Minibinder mutations against integration host factor subunit beta

The target is integration host factor subunit beta from Bacteroidota.

Target sequence: MRKADLATAISEESGIPKADVLVTLELFFKEVKKTLSEGENVYIRGFGSFVVKERAAKTGRNIKDGTPVKIPACHVPHFKPAAAFKEQVKKGMKKNSGKGQKKRKRT

Starting minibinder sequence: SQEEEDAATLERVRRLARREARVGRRSVLRAGLFIMRQLSRNSGSREFTRQVTRIFNDAIAAVQ

All structures and binding effects described here are predicted, not measured.

Should the binder mutation arginine 30 to tryptophan go into the affinity-maturation round? It is optional; predicted binding is about the same, and the starting design remains the baseline. Both side chains rest against target Ile16 from the binder's second helix, so the aromatic ring finds no new partner.

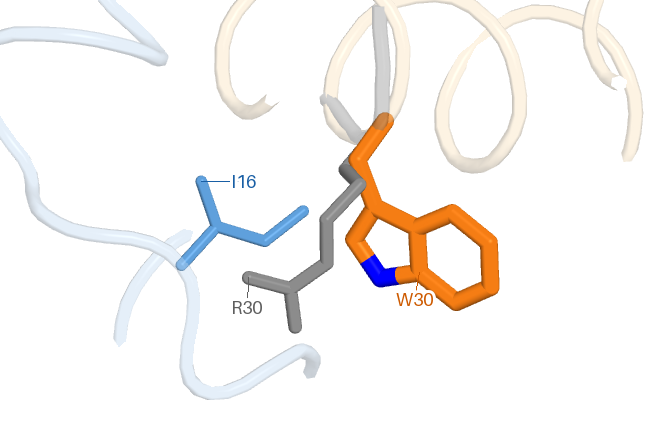
Arginine 30 to tryptophan beside target Ile16, with the old side chain gray, the new one orange and target residues blue. Throughout, dashed lines are the polar contacts of just the one model drawn; the description keeps to bonds found in a majority of the models.

What happens to binding if we go with leucine 39 to lysine? It is predicted to weaken. In the second helix, binder Leu39 lies against target Ile44 and Phe47, whereas the lysine variant cannot be placed reliably. A charge probably suits this hydrophobic patch poorly.

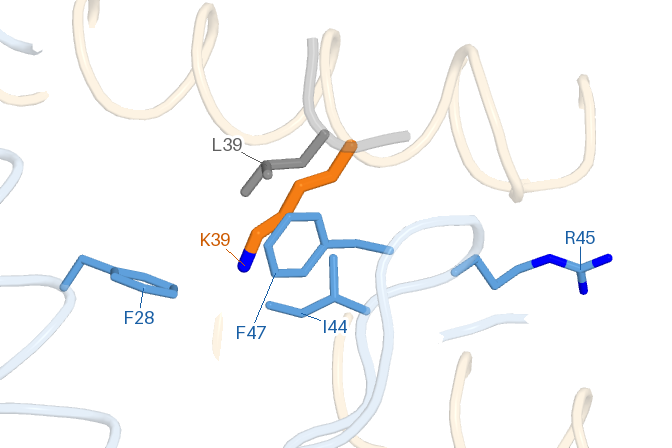
Leucine 39 to lysine, overlaid on the baseline pose, with target Phe28, Ile44, Arg45 and Phe47.

In the computational model, does phenylalanine 34 to lysine tighten or loosen the complex? It loosens it. Binder Phe34, also in the second helix, covers Ile10, Glu13 and Ser14 on a target helix. With lysine the binding arrangement becomes uncertain, suggesting that a flexible, charged chain cannot replace the broad ring.

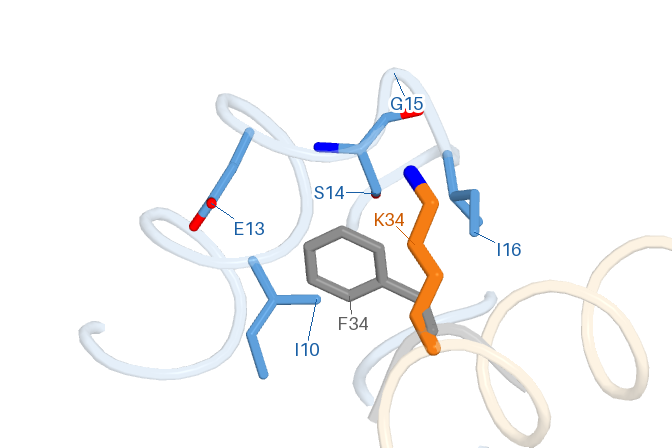
Phenylalanine 34 to lysine, overlaid on the baseline pose, with target Ile10, Glu13 and Ser14.

Should the glutamate 20 to lysine variant be considered a downgrade from the baseline? Yes, a predicted downgrade. Binder Glu20, in the first helix, only grazes target Leu27, and the variant has no dependable placement. So light a contact does not explain the loss.

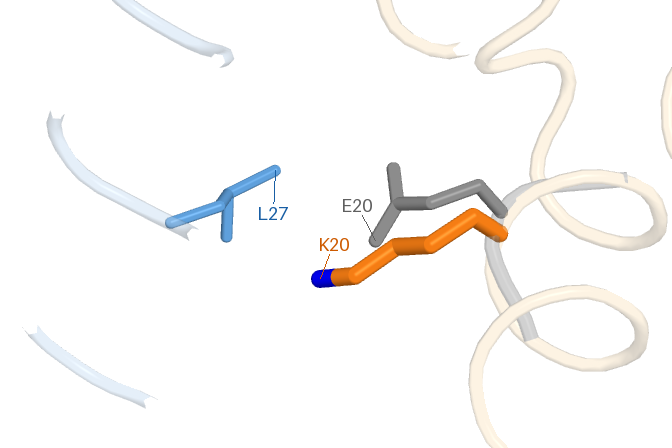
Glutamate 20 to lysine, overlaid on the baseline pose, with target Leu27.

Should leucine 16 to arginine go into affinity maturation? No; it is predicted to undermine binding. Binder Leu16 leans on target Glu31 from the first helix. Arginine could in principle pair with that glutamate, but no convincing complex emerges. Compact nonpolar packing may matter more here than an opposite charge.

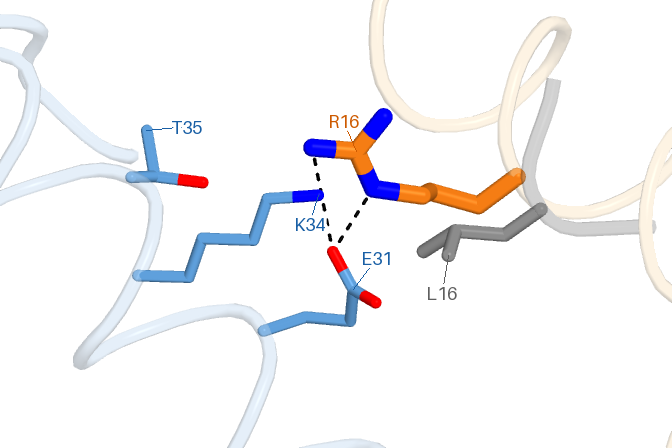
Leucine 16 to arginine, with target Glu31, Lys34 and Thr35.

What happens to binding with glutamate 11 to arginine? It improves in the prediction, and this variant becomes the baseline. Neither residue makes a steady target contact from this spot in the first helix, so the contacts leave the gain unexplained.

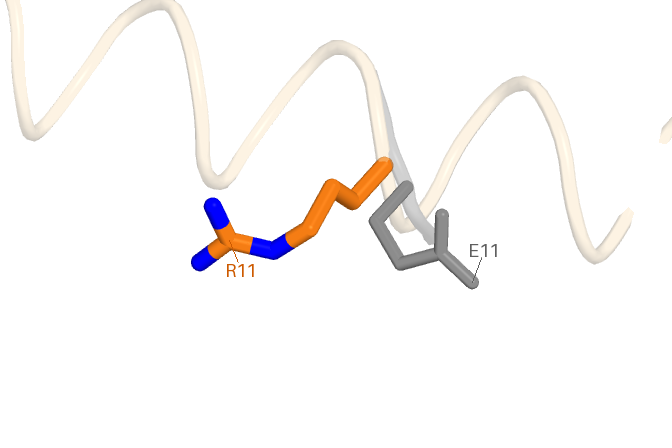
Glutamate 11 to arginine, with no target residue close enough to draw.

Does valine 28 to isoleucine tighten or loosen the modelled complex? It loosens it, so valine stays. Binder Val28, early in the second helix, fits against target Val23 and Thr24, while isoleucine keeps only the packing with Val23. The larger side chain may fit this stretch of helix less snugly.

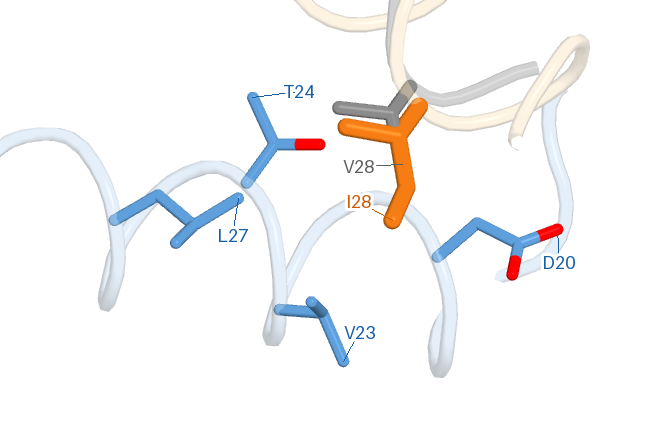
Valine 28 to isoleucine, with target Asp20, Val23, Thr24 and Leu27.

Is the threonine 9 to leucine variant a downgrade from the baseline? No, it is a predicted upgrade, and Leu9 joins Arg11 in the baseline binder. In the first helix, binder Thr9 forms a hydrogen bond to the backbone of target Tyr43. Leucine gives that up and settles against target Ile44. Hydrophobic contact with this strand appears to be worth more than the lost bond.

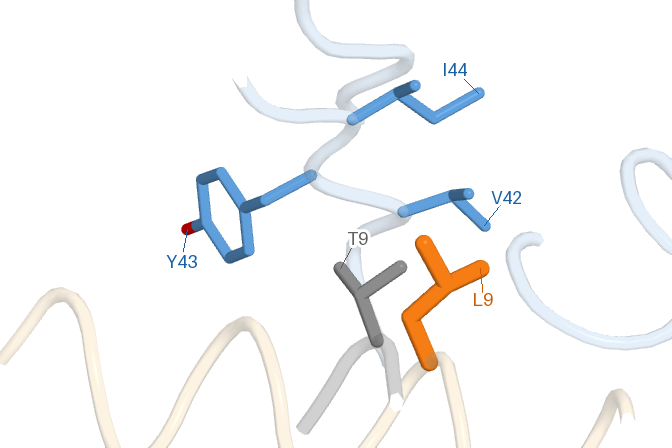
Threonine 9 to leucine, with target Val42, Tyr43 and Ile44.

Does serine 43 to alanine belong in the affinity-maturation round? No; predicted binding falls sharply. Binder Ser43 sits in a loop against target Arg45, and alanine keeps that contact, so the contacts do not account for the drop. The serine hydroxyl might help shape the loop.

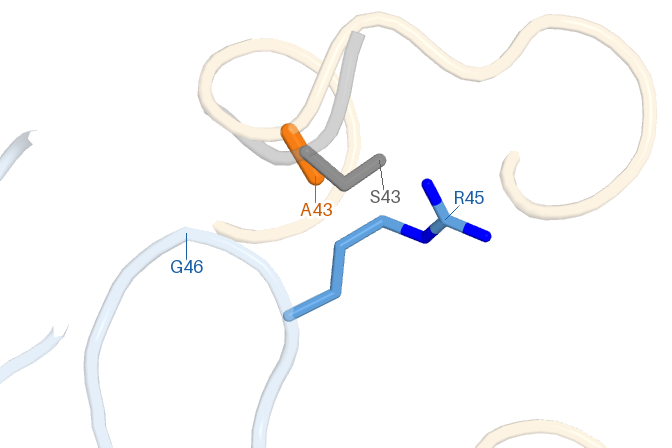
Serine 43 to alanine, with target Arg45 and Gly46.

What happens if we make leucine 39 to lysine on the current baseline? Predicted binding gets much weaker. Here binder Leu39 touches target Phe47, and the lysine variant again lacks a reliable placement. Both trials at this position suggest a need for a nonpolar side chain.

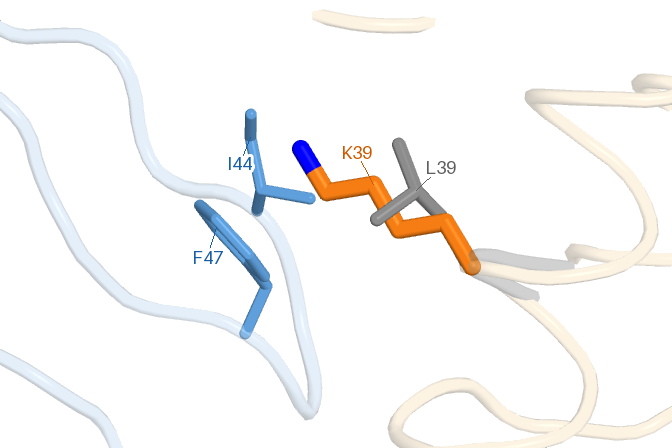
Leucine 39 to lysine, overlaid on the baseline pose, with target Ile44 and Phe47.

In the model, does glutamate 20 to aspartate tighten or loosen the complex? It loosens it greatly. In this baseline, binder Glu20 rests on target Leu27, while the aspartate variant has no clear binding mode. Aspartate keeps the charge but is one carbon shorter. Together with the lysine trial, this suggests that both reach and charge may matter.

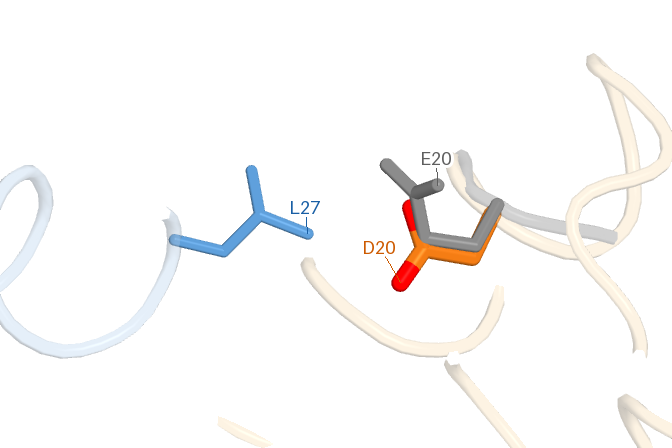
Glutamate 20 to aspartate, overlaid on the baseline pose, with target Leu27.

Should we count phenylalanine 34 to glutamate as a downgrade? Yes, a large one in the prediction. The binder's ring still covers target Ile10, Glu13 and Ser14 in the baseline, but with glutamate the complex is poorly defined. Since either charge fares badly here, the loss of the ring's nonpolar surface is a likely common cause.

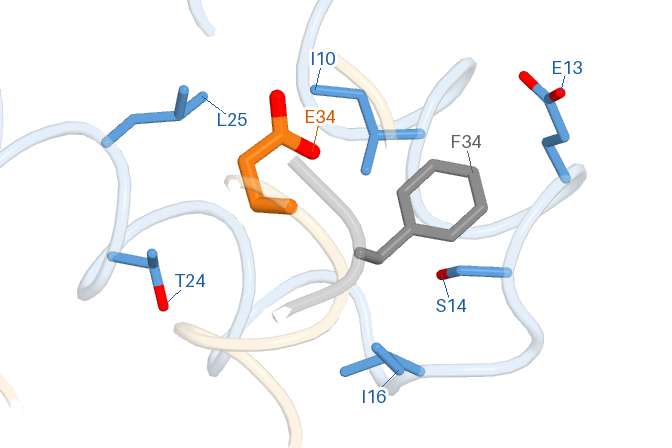
Phenylalanine 34 to glutamate, overlaid on the baseline pose, with target Ile10, Glu13, Ser14 and Ile16.

Should aspartate 6 to lysine go forward to affinity maturation? No; it is expected to undermine binding severely. Binder Asp6, in the first helix, forms a salt bridge with target Arg45, and the variant cannot be positioned with confidence. Reversing the charge probably turns attraction into repulsion.

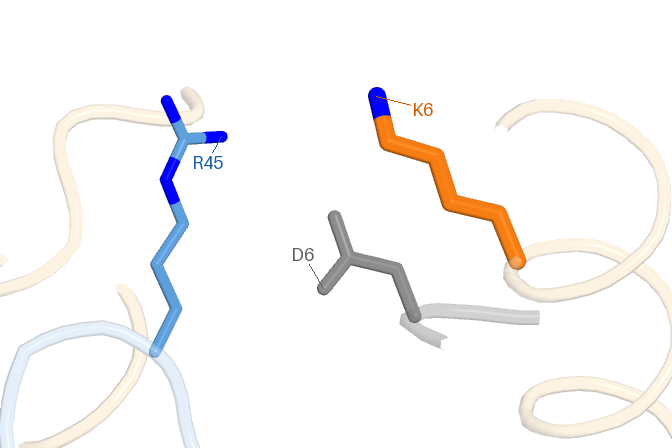
Aspartate 6 to lysine, with target Arg45.

How does binding respond to isoleucine 35 to asparagine? It gets much weaker in the model. Binder Ile35 meets target Ile10 from the second helix, whereas asparagine leaves the arrangement in doubt. Its polar amide is probably costly to bury against a hydrocarbon side chain that offers no hydrogen bond.

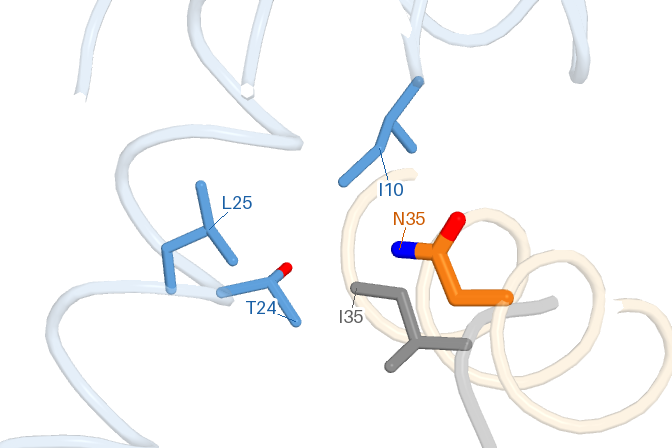
Isoleucine 35 to asparagine, overlaid on the baseline pose, with target Ile10, Thr24 and Leu25.

Does glutamate 5 to phenylalanine tighten or loosen the computed complex? It loosens it substantially. Binder Glu5, early in the first helix, lies along target Tyr43. Although two aromatic rings could stack, the variant yields no trustworthy structure of the complex. Ring bulk or the lost charge may be responsible; the contacts do not settle which.

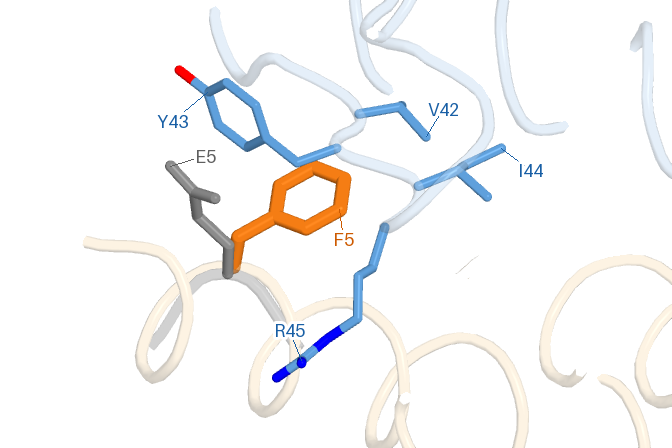
Glutamate 5 to phenylalanine, with target Val42, Tyr43, Ile44 and Arg45.

Should the arginine 12 to phenylalanine variant be considered a downgrade? No, it is a large predicted upgrade and becomes the baseline. From the first helix, binder Arg12 forms salt bridges with target Glu31, Glu38 and Glu40, and both touches and hydrogen-bonds to target Thr35. Phenylalanine trades these for packing against target Phe28, Glu31, Val32 and Val42. Covering this largely hydrophobic patch probably outweighs the salt bridges, which must compete with water.

Other contacts shift too. Binder Arg15 gains a hydrogen bond to target Thr35, binder Leu16 reaches target Phe28, and binder Arg19 meets target Leu27, while binder Ser45 loses touch with target Arg45.

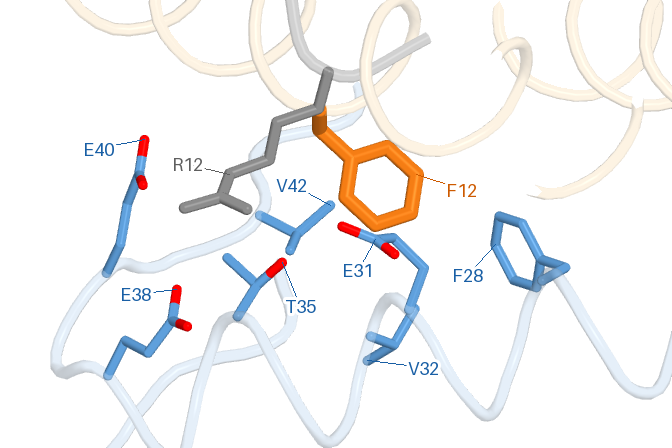
Arginine 12 to phenylalanine, with target Phe28, Glu31, Val32, Thr35, Glu38, Glu40 and Val42.

The best design overall combines glutamate 11 to arginine, threonine 9 to leucine and arginine 12 to phenylalanine. It is predicted to bind far better than the starting design, with a confidently modelled interface.

Final minibinder sequence: SQEEEDAALLRFVRRLARREARVGRRSVLRAGLFIMRQLSRNSGSREFTRQVTRIFNDAIAAVQ

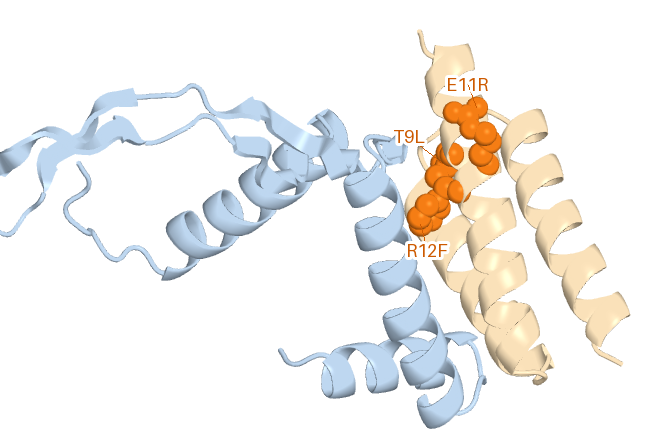
The whole final complex, with the target pale blue, the binder pale orange and the side chains that differ from the start as orange spheres.

For this target, the predictions favor a hydrophobic face spread across two binder helices. On the first, Leu9 lies against target Tyr43 and Ile44, aromatic Phe12 covers the patch around target Phe28, Val32 and Val42, and Leu16 packs alongside. On the second, small Val28 fits target Val23 and Thr24, Phe34 and Ile35 meet target Ile10, and Leu39 contacts target Phe28, Ile44 and Phe47.

Around that face, the predictions favor keeping binder Asp6 and Ser43 beside target Arg45, binder Glu5 beside target Tyr43, and binder Glu20 beside target Leu27. They also prefer arginine to glutamate at binder position 11, despite its lack of steady contact. They argue against charged or polar replacements in the hydrophobic face and against a positive charge opposite target Arg45. Even conservative swaps call for care, since isoleucine at binder position 28, aspartate at 20 and alanine at 43 all weaken predicted binding.